Side-chain replacements in a nanobody against a phage integrase protein

The target was a phage integrase central domain-containing protein from Moraxella caprae, possibly a single domain of it. The site was a mostly helical surface with adjoining loops, where hydrophobic side chains lay among charged ones.

Target sequence: MDPLENRDAQKQNELIKRANTLNHFIDEWQTIQHAKNLAPDTYRKQNDNTARIRKSLGHLQITDISPATIIEFVNDIQKTRIYKGIEVKGVLKSILQIAVSRRIINHNPASDLTGTYT

Starting nanobody (VHH): QVQLQESGGGLVQAGGSLRLSCTASGRIYGIFVFGWFRQAPGKEREFVATVFWRIPDTDYADSVKGRFTISRDNAKNTVYLQMNSLKPEDTAVYYCAAFEYAPGGSRKPTLYWGQGTQVTVSS

All structures and binding effects were computed predictions, with no experimental measurements. Residues were numbered sequentially along each chain, not by an antibody scheme. Each mutant was made from, and compared with, the best design so far, called the template.

In the starting model, the binder's CDR1 laid Phe32 and Val33 against target Ala19 and Leu15. In CDR2, Phe52 rested on target Leu15, Arg18, Ala19 and His24. CDR3 placed Tyr101 against target Arg102 and Ile104, and Pro109 against target Ile16.

The first mutant, Phe32→Ile/Ile55→Pro, was expected to be a weaker binder. Phe32 had covered target Ala19, and Ile55 had leaned on target Asp27. Losing an aromatic ring or constraining CDR2 could have been responsible, but the mutant could not be placed reliably, so its contacts were unknown.

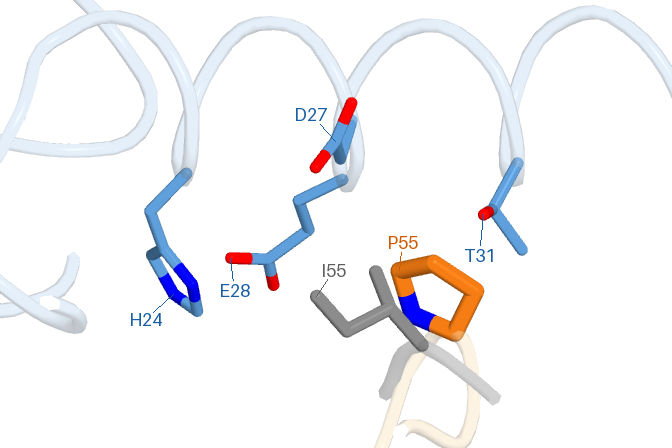
Ile55→Pro overlaid on the template's pose, with the old side chain gray, the new one orange, and target His24, Asp27, Glu28 and Thr31 blue. Each close-up shows one of several predicted models, with close polar atoms joined by dashes; the description keeps to bonds found in a majority of the models.

With Tyr29→Pro/Val33→Pro, the modelled interaction got weaker. The template's Tyr29 had hydrogen-bonded to target Ser101 while Val33 met target Leu15, and no dependable arrangement replaced these contacts. Proline restricts the backbone and lacks an amide hydrogen, so the pair may have distorted CDR1.

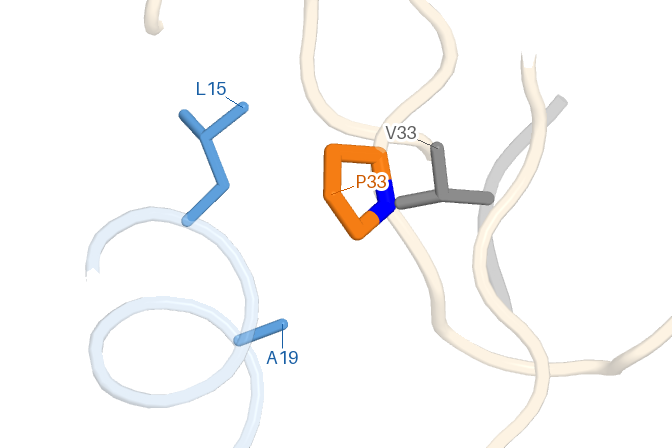
Val33→Pro beside target Leu15 and Ala19.

Tyr29→Leu/Gly105→Ala was less likely to bind, by the model. Leucine could not supply tyrosine's hydroxyl, and alanine added a methyl group where the binder's flexible Gly105 had only grazed target Ile104. The mutant's placement was uncertain, and either change might have mattered.

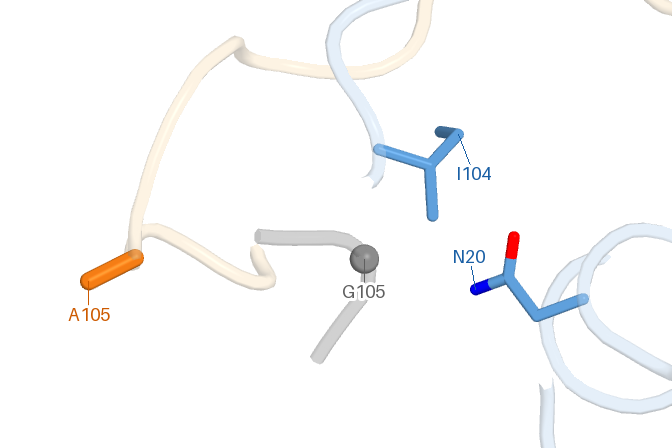
Gly105→Ala on the template's pose, near target Asn20 and Ile104.

Thr50→Asp, in CDR2, weakened the modelled interaction. Threonine had made only marginal contact with target Lys11 and Leu15. A nearby lysine might seem to invite an acid, but no convincing complex emerged, perhaps because a carboxylate was costly to bury beside leucine.

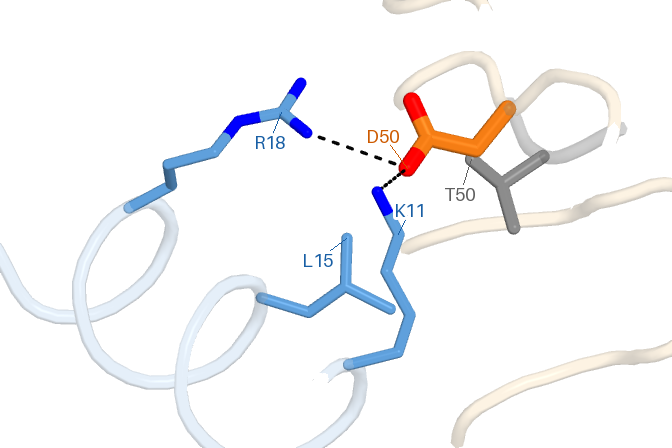
Thr50→Asp with target Lys11, Leu15 and Arg18.

Arg54→Ala/Ala102→Leu was predicted to be a weaker binder. The binder's Arg54 had lain along target Glu28 and Arg102, and its Ala102 had just brushed target Arg103. The model could not settle on a binding mode, leaving both lost surface in CDR2 and added bulk in CDR3 as possible causes.

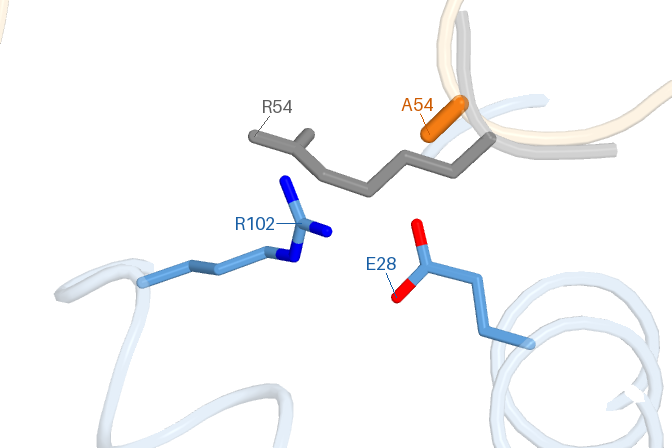
Arg54→Ala beside target Glu28 and Arg102.

For Gly30→Ser/Asp57→Glu, the modelled interaction got stronger, and this mutant became the template. Binder position 30 had no consistent target contact before or after, while Glu57 kept aspartate's salt bridge to target Arg18. The nanobody shifted, bringing its Tyr29 against target Arg103 and its Tyr101 against target His24, with a new hydrogen bond from Tyr101 to target Glu28. Glutamate's extra methylene may have let the bridge accommodate that shift, although neither replacement was tested alone.

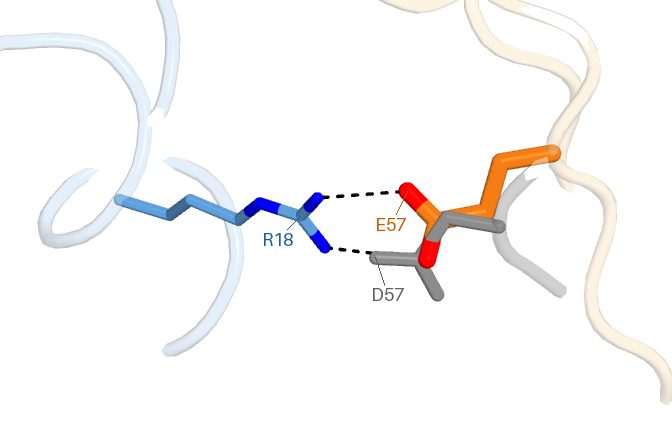
Asp57→Glu with target Arg18.

Gly104→Tyr was more likely to bind, by the model, and was carried forward. This CDR3 glycine had scarcely reached the target, at Thr63, whereas tyrosine settled against target Asn106. The ring probably added useful contact with the target's loop where there had been no side chain.

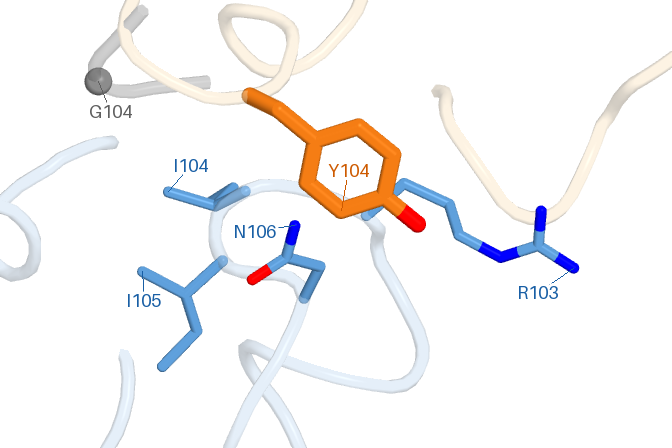
Gly104→Tyr near target Arg103, Ile104, Ile105 and Asn106, with the old binder overlaid on the new pose.

Arg54→Tyr/Phe99→Gln was expected to be a much stronger binder and became the next template. Arg54 had held a positive charge close to target Arg102. Tyrosine kept the contacts with that residue and target Glu28, presumably without the repulsion. In CDR3, Phe99 had touched target Gln12 and Leu15, whereas Gln99 lay against target Gln12 and Ile16 and hydrogen-bonded to the former. The binder's Phe32 also reached target Ile16, while its Val33 left target Leu15 and its framework residues Phe37 and Arg45 let go of target Asp8. Both replacements made chemical sense, but their contributions could not be separated.

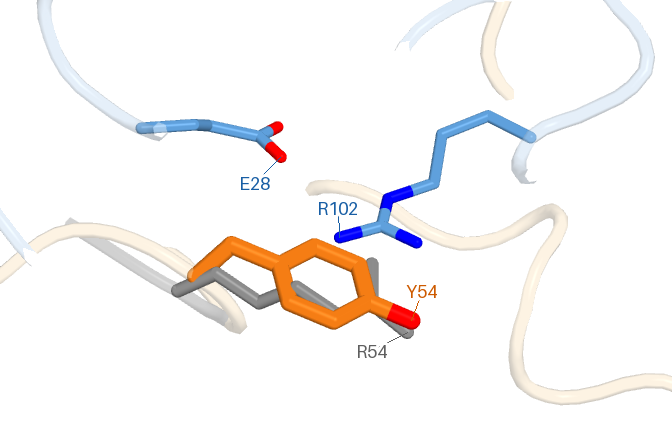
Arg54→Tyr with target Glu28 and Arg102.

Tyr54→Ser/Gln99→Phe made the modelled interaction much weaker. Serine still touched target Glu28 but no longer Arg102, and phenylalanine returned to target Gln12 and Leu15 without a hydrogen bond. The bonds from binder Tyr101 to target Glu28 and from the binder's Ala102 backbone to target Asn20 also disappeared. The salt bridge from framework Arg45 to target Asp8 returned but evidently did not compensate.

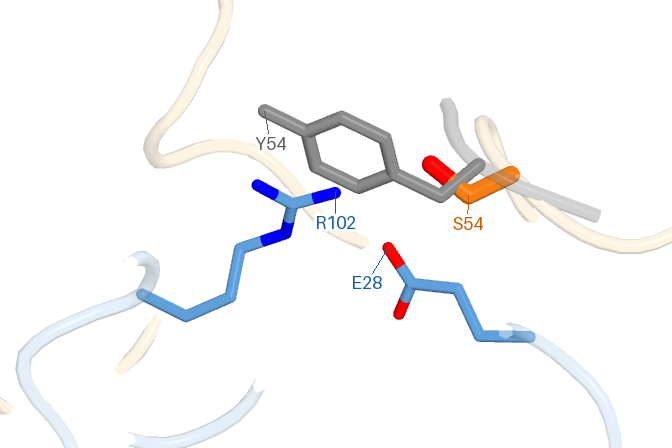
Tyr54→Ser beside target Glu28 and Arg102.

By the model, Tyr54→Asn/Gln99→Arg was far less likely to bind. Asparagine offered less surface to target Glu28 and Arg102, and arginine brought length and charge to a position next to target Gln12 and Ile16. These explanations remained tentative because the complex was poorly defined.

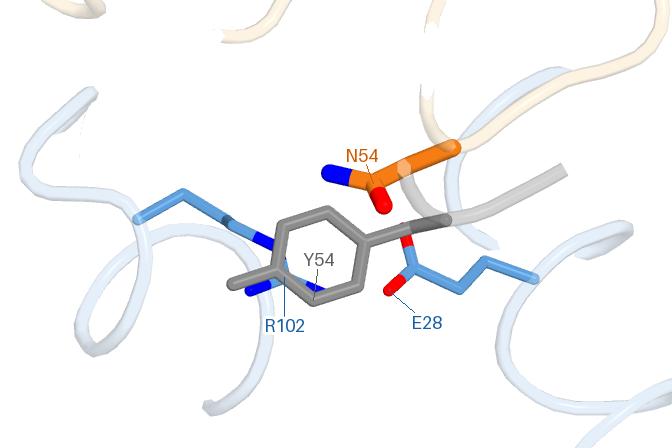
Tyr54→Asn with target Glu28 and Arg102.

Ile55→Lys/Ala102→Val was expected to be a much weaker binder. Ile55 had rested on target Asp27 and Glu28, so lysine might have looked complementary, yet no reliable placement was found. Isoleucine's compact shape may have mattered more than charge, or branched valine may have disturbed the backbone hydrogen bond to target Asn20.

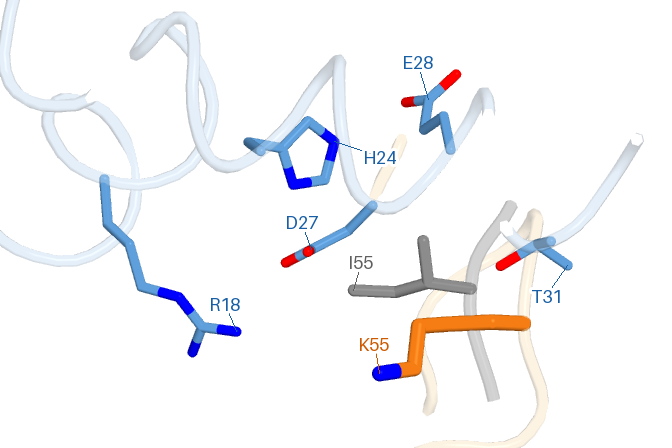
Ile55→Lys on the template's pose, among target Arg18, His24, Asp27, Glu28 and Thr31.

With Phe52→Tyr/Tyr104→Arg, the modelled interaction got much weaker. The nanobody adopted a different pose, in which its residue 52 left target Leu15 and His24 for Ser101. In the template, Tyr104 had lain against target Ile105 and Asn106 and shared a backbone-to-backbone hydrogen bond with target Arg103. The arginine instead bonded to target Gln12, suggesting that the original fit had been lost.

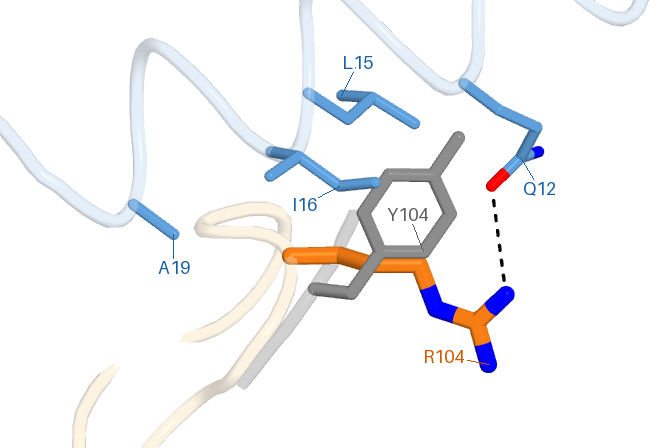
Tyr104→Arg near target Gln12, Leu15, Ile16 and Ala19, with the old binder overlaid on the new pose.

Tyr54→Asp/Gln99→Gly was much less likely to bind, according to the model, and gave no trustworthy structure. Aspartate might have paired with target Arg102, but it also risked repelling target Glu28 and lacked the ring that had covered both. Glycine removed the side chain that had engaged target Gln12 and Ile16.

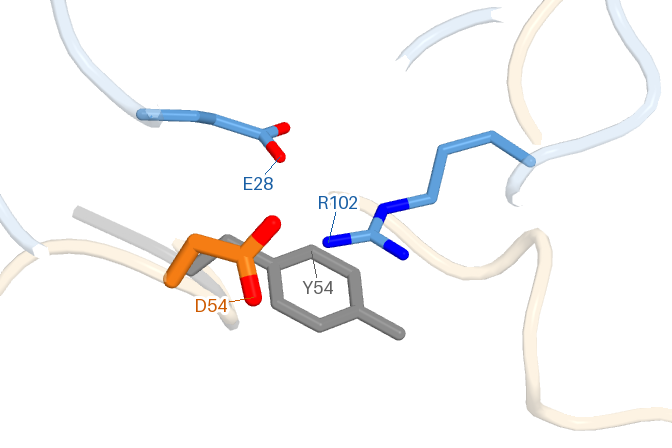
Tyr54→Asp on the template's pose, beside target Glu28 and Arg102.

Pro109→Glu greatly weakened the modelled interaction. Proline had sat against target Ile16, whereas glutamate found no lasting partner. Binder Tyr29 lost target Arg102, and binder Ala102 lost its bond to target Asn20, despite gains elsewhere with target Lys11 and His24. Proline probably provided both a nonpolar contact and support for the shape of CDR3.

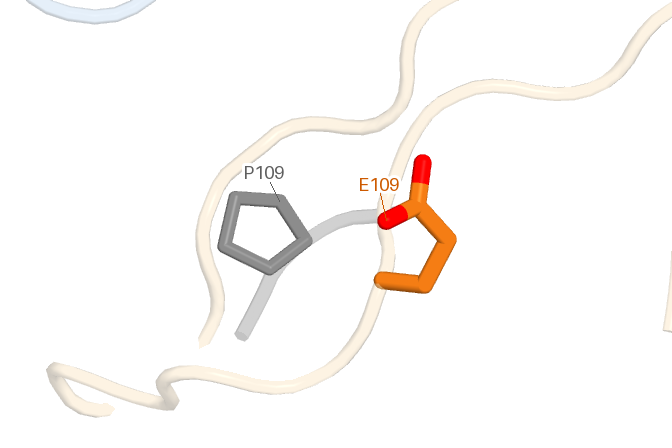
Pro109→Glu with the old binder overlaid on the new pose and no target residue near enough to draw.

Tyr29→Phe left the modelled interaction about the same, and the template was retained. Phenylalanine stayed against target Arg102 and Arg103 but lost the hydrogen bond to the latter, while binder Tyr101 gained one to target His24. The ring therefore seemed more important than its hydroxyl.

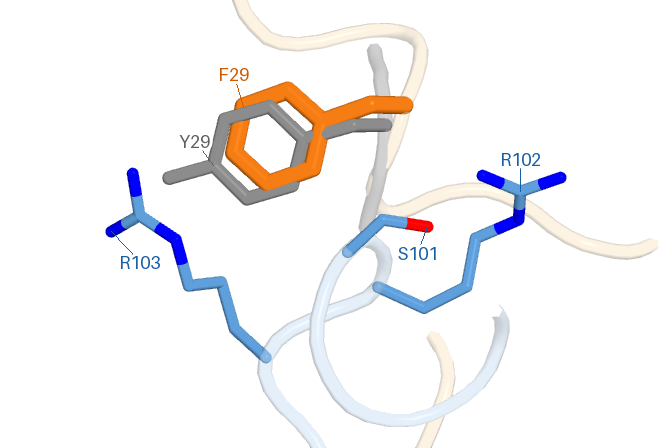
Tyr29→Phe with target Ser101, Arg102 and Arg103.

Pro56→Leu/Tyr101→Leu was predicted to be a far weaker binder. Pro56 had only skimmed target Thr31, but Tyr101 had nestled among target Ala19, Phe25, Arg102 and Ile104 while bonding to target Glu28. Losing that ring and hydroxyl seemed the likelier cause, though the mutant's position was unresolved and a change in CDR2 shape could not be excluded.

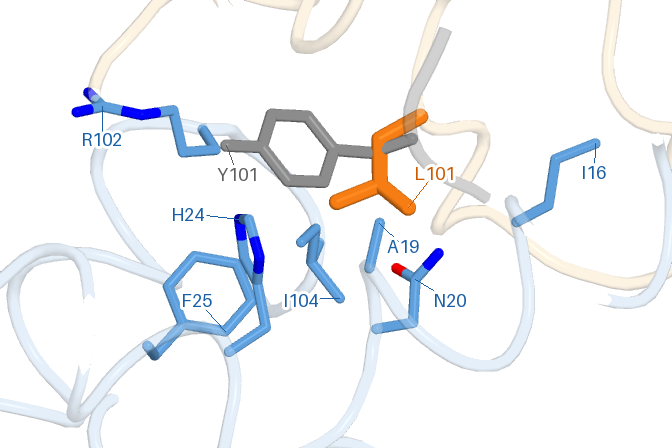
Tyr101→Leu on the template's pose, among target residues including Ala19, Phe25, Arg102 and Ile104.

Phe52→Tyr alone was far less likely to bind, by the model. Phenylalanine had fitted against target Leu15 and His24, and with one added hydroxyl no credible complex was predicted. That spot may have lacked room or a partner for a polar group, which could also have contributed to the result for Phe52→Tyr/Tyr104→Arg.

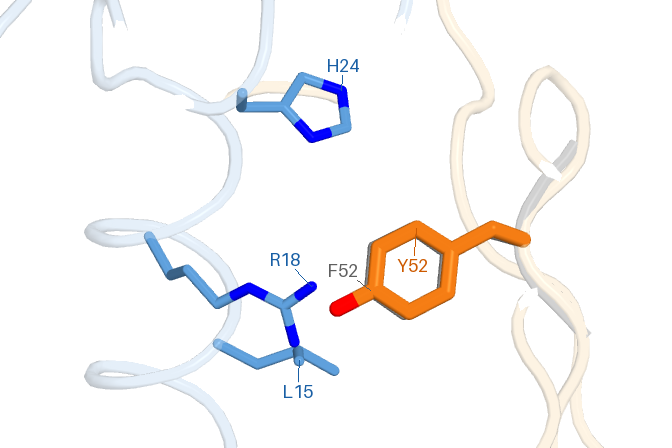
Phe52→Tyr on the template's pose, near target Leu15, Arg18 and His24.

The best design overall carried Gly30→Ser/Arg54→Tyr/Asp57→Glu/Phe99→Gln/Gly104→Tyr. It was expected to be a much stronger binder than the start, and its interface was predicted with confidence.

Final sequence: QVQLQESGGGLVQAGGSLRLSCTASGRIYSIFVFGWFRQAPGKEREFVATVFWYIPETDYADSVKGRFTISRDNAKNTVYLQMNSLKPEDTAVYYCAAQEYAPYGSRKPTLYWGQGTQVTVSS

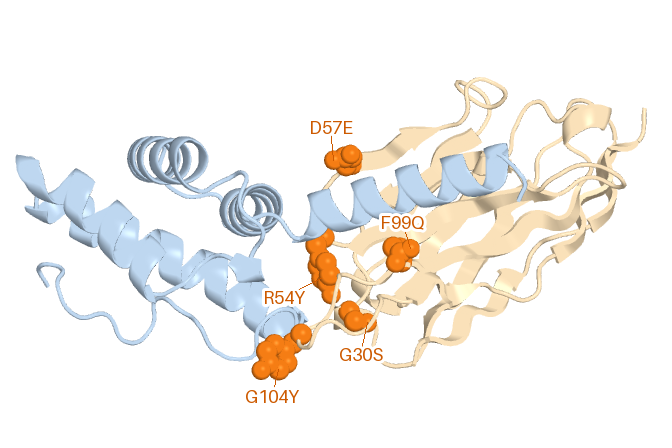
The final complex, with the target pale blue, the binder pale orange and side chains that differ from the start as orange spheres.

Taken together, the predictions favored a binder with aromatic side chains spread across the site: Phe32 on target Leu15, Ile16 and Ala19, Phe52 on target Leu15 and His24, Tyr101 between the target's helical surface and loop, and Tyr104 along that loop. Either tyrosine or phenylalanine served at binder position 29. Nonpolar Pro109 suited target Ile16. On the evidence of paired replacements, the model also preferred a large neutral ring at binder position 54 over target Glu28 and Arg102, glutamine at 99 facing target Gln12, and glutamate at 57 reaching target Arg18.

The clearest things to avoid in the binder, by these predictions, were a hydroxyl on Phe52, aspartate at 50 and glutamate at 109. Prolines at 29, 33 or 55, short side chains at 54, leucine at 101 and larger residues at 102 were also disfavored, although each was seen only alongside another replacement.